Designing a minibinder for a Streptomyces acyl carrier protein

This site on a Streptomyces acyl carrier protein sets greasy side chains among acidic ones. A binder has to cover the nonpolar surface while leaving the nearby carboxylates either in water or suitably paired.

Target sequence: MDARFTALLRPFLKHTGPDDLTLTPDTDLRALGVDSMQAIELLFAVEDTYGITLPDEELNDTTFATAGSLWRVIAAQLPEEAGERTDDGPVPAPGTGADGRATA

Starting minibinder, 86 residues: PSPLMRRQAPAQFERMLRIARAQAPRGGEPATVTALKRAIRLEYALGLPPNTPPSELPALRRLLAEASRAESVAELERIVREMYAV

All structures and binding effects here are inferred by computation rather than observed. Binder helix 1 lies against target M37, I40, E41 and F44, while helix 2 reaches from target S36 and I40 across to E47, D56 and F64. Swaps always refer to the binder. Each mutant is made from and compared with the working design, the best so far.

Problem. Is predicted binding preserved, improved or reduced following R15L, Q23I and L46T?

Solution. Greatly reduced. On helix 1, L15 loses arginine's salt bridge to target E41, while I23 still meets target F44. On helix 2, the smaller T46 keeps target S36 but loses D61 and F64. Binder M16 also leaves target M37. Any of these losses could contribute.

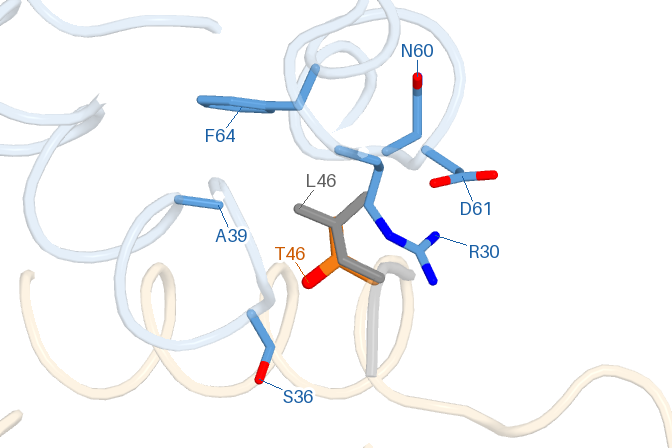
L46T, with the old side chain gray, the new one orange, and target residues including S36, D61 and F64 blue. Each close-up shows one of several predicted models, with close polar atoms joined by dashes; the text goes by what most predictions agree on, which may be fewer bonds.

Problem. Might the A11E, G47H, P53D mutant be expected to bind more poorly?

Solution. No; binding should be similar, and the starting design stays. Binder positions 11 (helix 1) and 53 (a loop) make no lasting target contact before or after, and H47 on helix 2 loses glycine's faint touch on target S36.

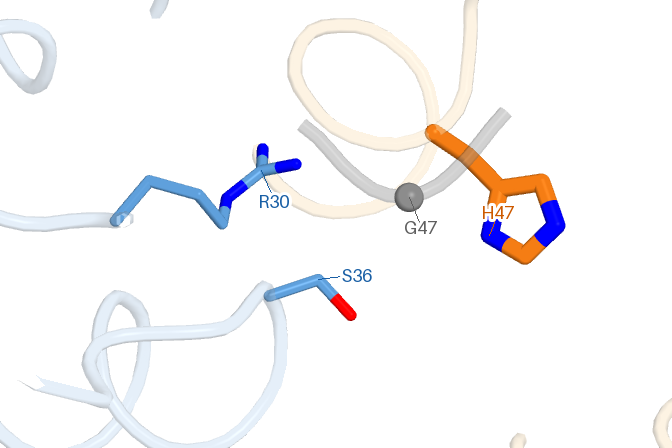
G47H with target R30 and S36.

Problem. Is the R38Y mutant predicted to bind worse than the working design?

Solution. Yes, far worse. From helix 2, R38 forms salt bridges with target E47 and D56, hydrogen-bonds to the target L54 backbone and rests against target L59. Tyrosine lacks the positive charge, a plausible cause, but the mutant cannot be placed reliably, so its contacts are unknown.

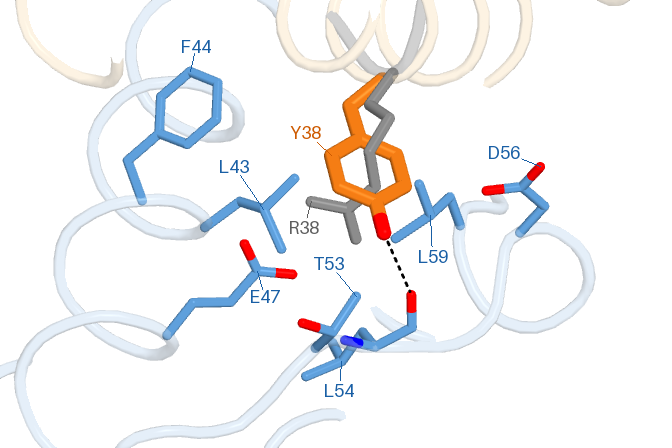
R38Y with target E47, L54, D56 and L59.

Problem. Following R15L, R38H and L42M, how does the binder compare with the working design?

Solution. It is predicted to bind far worse. The swaps remove arginines paired with target E41, E47 and D56, and replace the helix 2 leucine nestled among target A39, I40, L43, L59 and F64. The modelled complex is too uncertain to read, and no swap can be singled out.

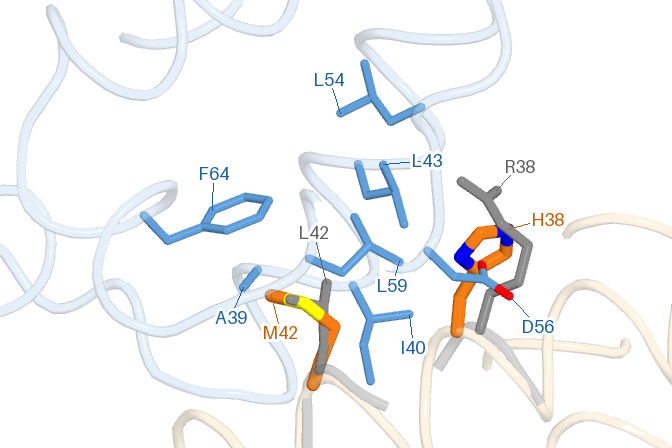
L42M and R38H with target I40, L43, D56, L59 and F64.

Problem. What does A65R do to predicted binding?

Solution. Nothing notable, and the swap is not kept. Neither alanine nor arginine at this helix 3 position stays in contact with the target, so the added charge presumably has no partner.

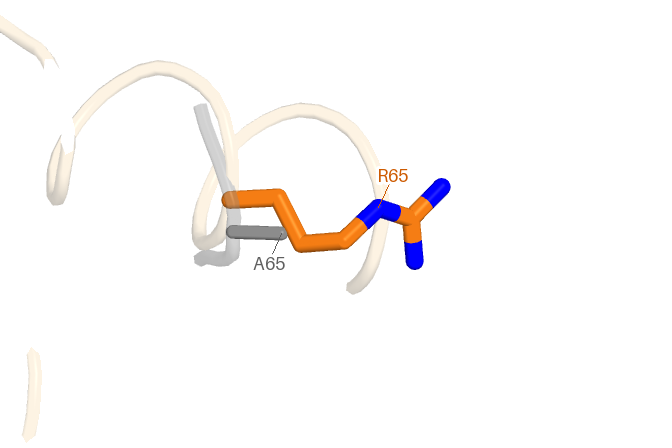
A65R, with no target residue near enough to draw.

Problem. Is predicted binding preserved, improved or reduced following I19E, R41N and E43F?

Solution. Reduced. On helix 1, E19 gives up target I40 and puts a negative charge beside target E41. On helix 2, N41 loses target D56 and L59, while F43 meets target I40 and holds target S36 through a backbone hydrogen bond. Repulsion and lost packing probably outweigh the gains, which include a hydrogen bond from binder Q23 to target E47.

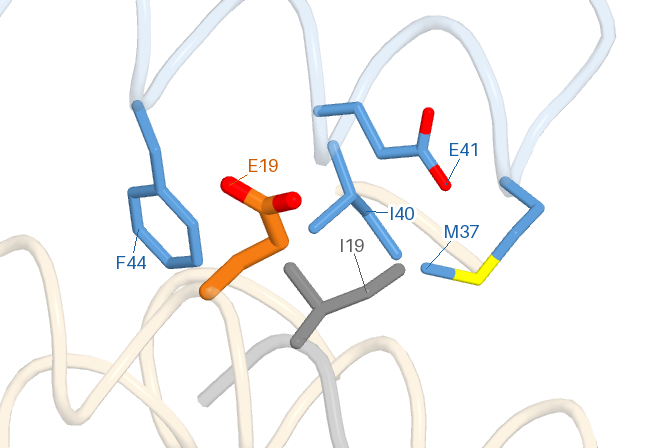
I19E with target M37, I40, E41 and F44.

Problem. Might G47H alone be expected to make binding poorer?

Solution. No; it should bind better, and this mutant becomes the working design. Histidine, like glycine, only grazes target S36, so the contacts do not explain the gain. A11E and P53D may have masked it earlier.

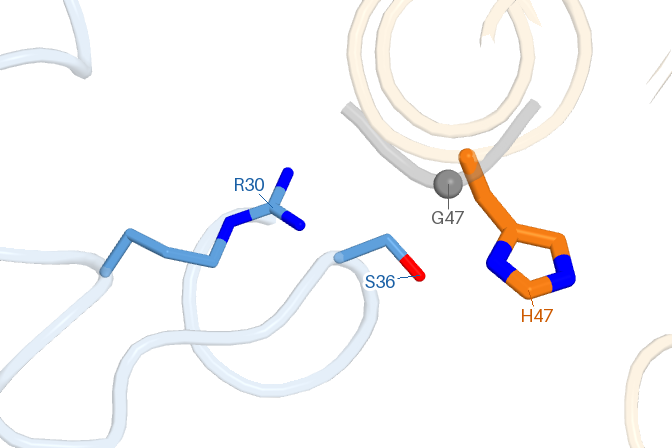
G47H with target R30 and S36.

Problem. Is the Q12F, T52A, R61E mutant predicted to bind worse than the working design?

Solution. Yes, worse. F12 on helix 1 lies against target M37, as glutamine does. Binder positions 52 (a loop) and 61 (helix 3) have no stable target contact in either form, leaving the decline unexplained.

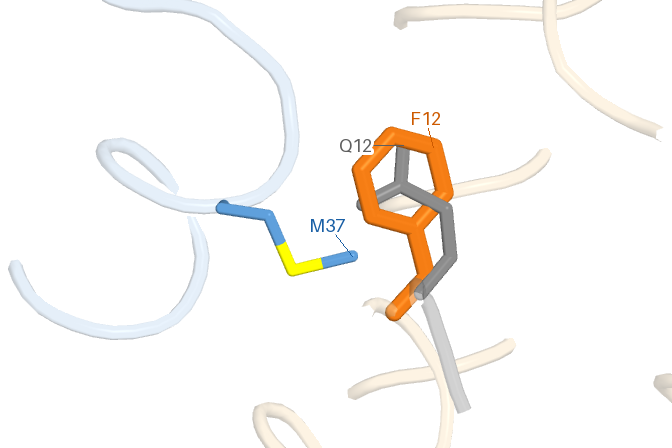
Q12F with target M37.

Problem. Following A39G, how does the binder compare with the working design?

Solution. It is expected to bind worse. The methyl group of A39 sits against target I40, which glycine hardly reaches. Removing it probably loosens the fit, and glycine may also destabilize helix 2.

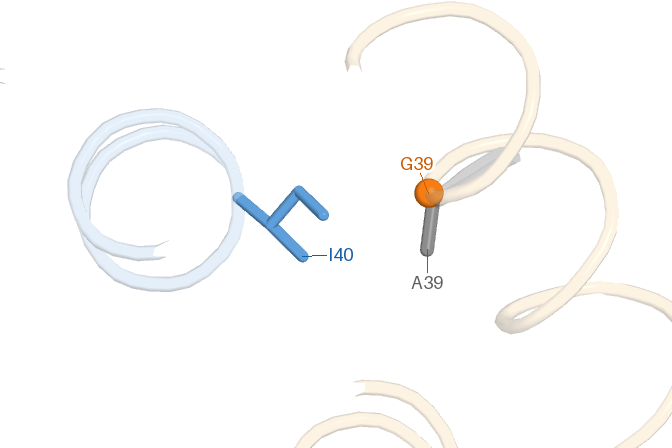
A39G with target I40.

Problem. What do Q12I, Q23Y and K37R do to predicted binding?

Solution. They weaken it. I12 largely withdraws from target M37, while Y23 keeps target F44 and adds target A45. Binder position 37 on helix 2 remains off the interface. Thinner coverage of the methionine may matter, but is not tested alone.

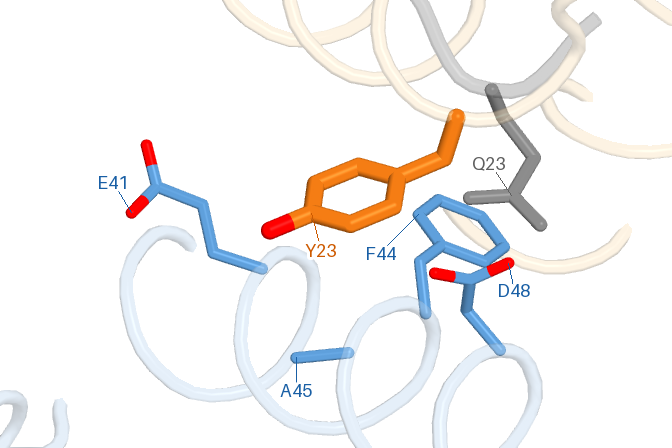
Q23Y with target E41, F44, A45 and D48.

Problem. Is predicted binding preserved, improved or reduced following Q23K?

Solution. Preserved, so the working design stands. Lysine keeps glutamine's contact with target F44 and adds salt bridges to target E47 and D48. The cost of taking charges partly out of water may offset their attraction.

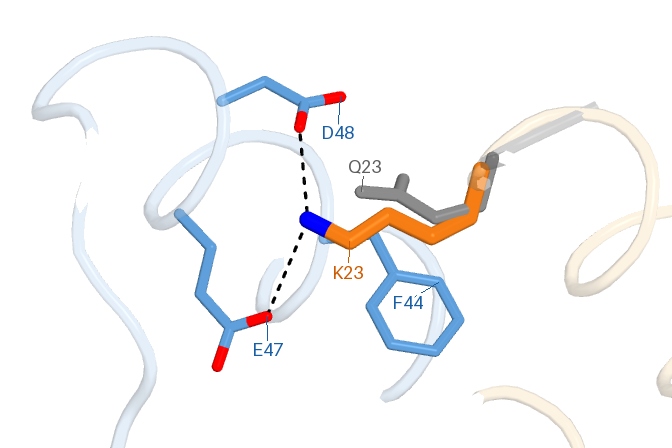
Q23K with target F44, E47 and D48.

Problem. Might the Q23K, P49L, E77R mutant be expected to bind more poorly?

Solution. No; it should bind better, and all three swaps join G47H in the working design. K23 again pairs with target E47 and D48, and lies against D48 as well as F44. Binder positions 49 (a loop) and 77 (helix 4) make no lasting target contact before or after. Since Q23K alone changes little, one or both companions seem necessary, perhaps acting through loop shape or overall charge.

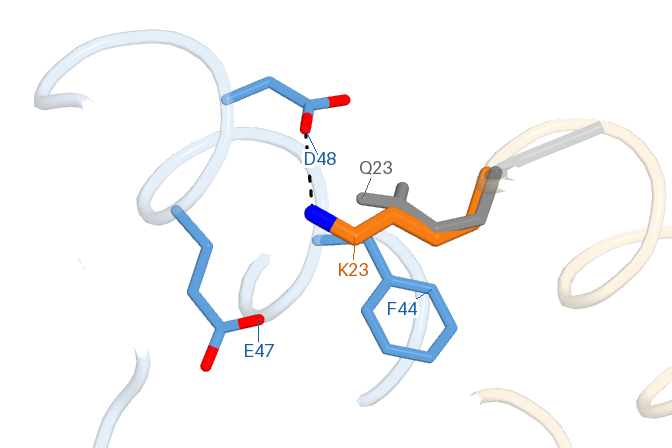
Q23K with target F44, E47 and D48.

Problem. Is the Q12F, A39F, R41Y mutant predicted to bind worse than the working design?

Solution. Yes, worse. F12 gains target I40 and F39 gains target L43, but Y41 loses target D56. Elsewhere, binder M16 leaves target M37, binder I19 leaves target I40, and binder K23 loses its bridge to target D48. The bulky rings may prop the surfaces apart.

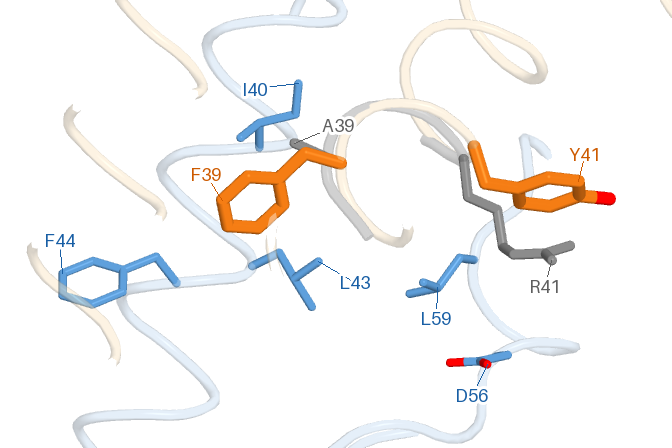
A39F and R41Y with target I40, L43, D56 and L59.

Problem. Following K23L, how does the binder compare with the working design?

Solution. Its predicted binding is worse. Leucine still covers target F44, now joined by binder A35, but cannot pair with target E47 and D48. This suggests that lysine's charge is useful in this background.

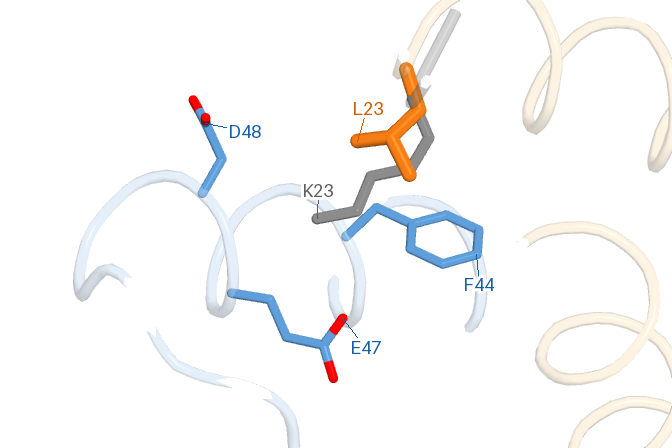
K23L with target F44, E47 and D48.

Problem. What do K23I, A35V and A45L do to predicted binding?

Solution. They weaken it greatly. I23 keeps target F44 but forfeits the salt bridges. On helix 2, V35 presses closer to target F44 and L45 still meets target N60. Binder I19 loses target F44, and binder R38 and R41 lose target L59, so crowding may compound the missing charge.

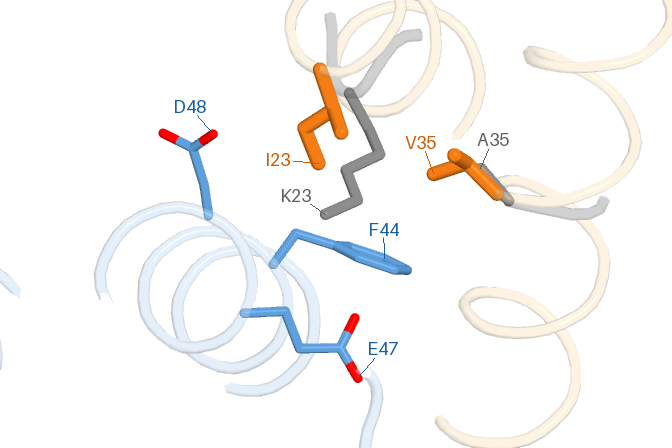
K23I and A35V with target F44, E47 and D48.

Problem. Is predicted binding preserved, improved or reduced following R38K?

Solution. Preserved, though the working design retains arginine. Lysine keeps the bridge to target E47 and contact with target L59, trading the links to target D56 and L54 for packing against target L43 and F44. Binder A35 also settles against that ring. Set beside R38Y, this suggests that positive charge matters more than arginine's exact bonds.

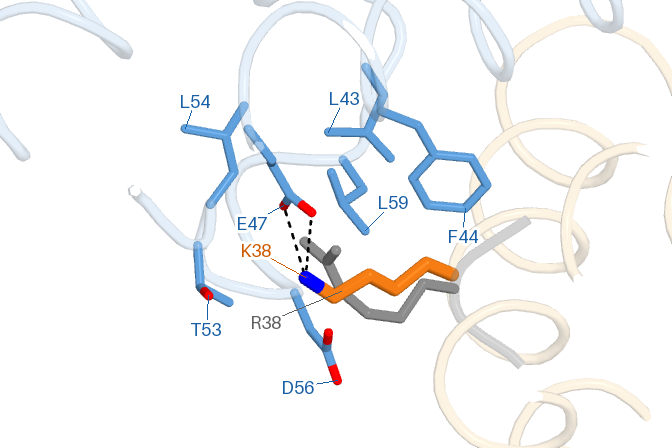
R38K with target L43, F44, E47, D56 and L59.

Problem. Might the L46F mutant be expected to bind more poorly?

Solution. Yes, poorer binding is expected. Phenylalanine retains leucine's contacts with target S36, D61 and F64 and adds target R30, D35 and A39. Wider contact need not help: the ring may crowd the site or screen charged groups from water.

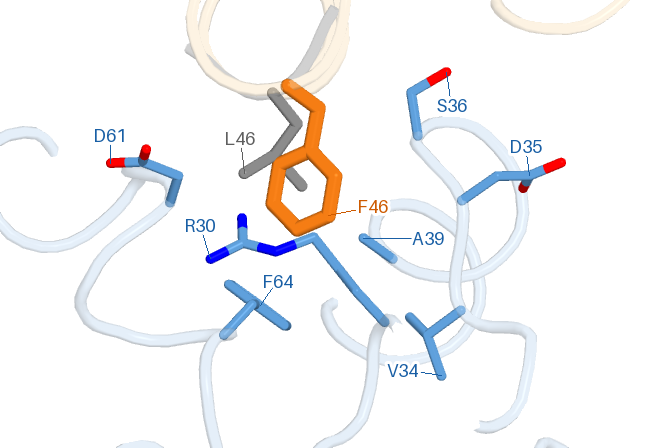
L46F with target R30, D35, S36, D61 and F64.

Problem. Is the Q12I, A20L, K23L mutant predicted to bind worse than the working design?

Solution. Yes, worse. On helix 1, I12 keeps target M37, and L20 closes in on target F44 while I19 loses it. L23 meets target E41 and F44 without lysine's salt bridges. K23L is unfavorable alone and may account for the decline.

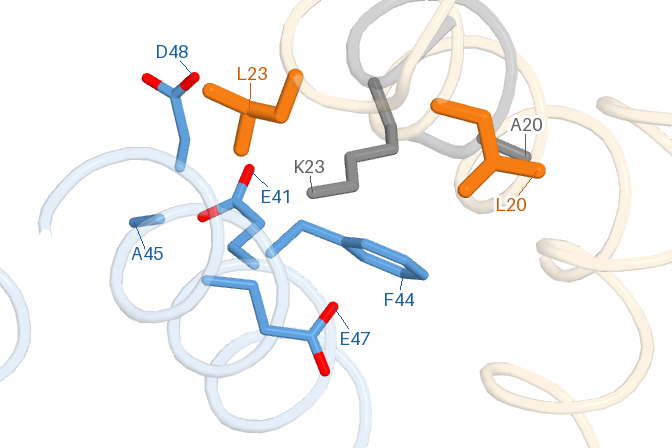
K23L and A20L with target E41, F44, E47 and D48.

The best design overall carries Q23K, G47H, P49L and E77R. It is predicted to bind far better than the start, and its interface is modelled with confidence.

Final sequence: PSPLMRRQAPAQFERMLRIARAKAPRGGEPATVTALKRAIRLEYALHLLPNTPPSELPALRRLLAEASRAESVAELRRIVREMYAV

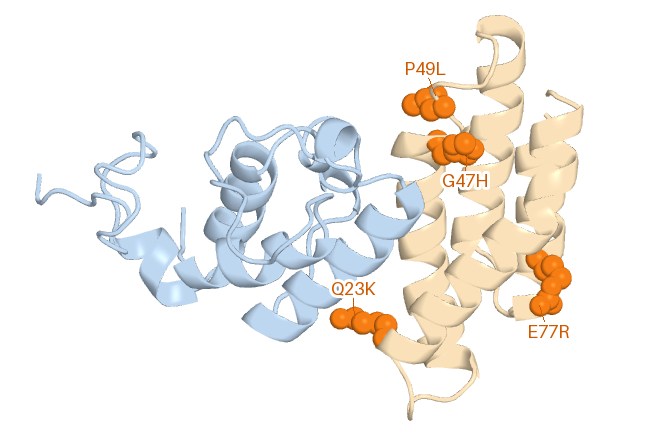
The final complex, with the target pale blue, the binder pale orange and the changed side chains as orange spheres.

The predictions favor a closely fitted nonpolar center. Binder M16, I19 and A39 cover target I40, with Q12, R15 and M16 over target M37 and I19 against target F44. Binder L42 occupies the patch formed by target L43, L59 and F64, and L46 adjoins it. Single swaps favor alanine over glycine at 39 and leucine over phenylalanine at 46; support for the others rests on contacts and combined swaps.

Around that center, the predictions favor long, positive side chains: arginine or lysine at binder 38 facing target E47 and, in the final background, lysine at 23 facing target E47 and D48. Binder R41 rests on target D56 and L59, and binder E43 hydrogen-bonds to target S36. G47H, and P49L with E77R alongside K23, are favored for reasons the contacts leave open. The models argue against removing the charge at binder 38 or 23, and less directly against placing an acid beside target E41 or adding bulk that displaces neighboring contacts.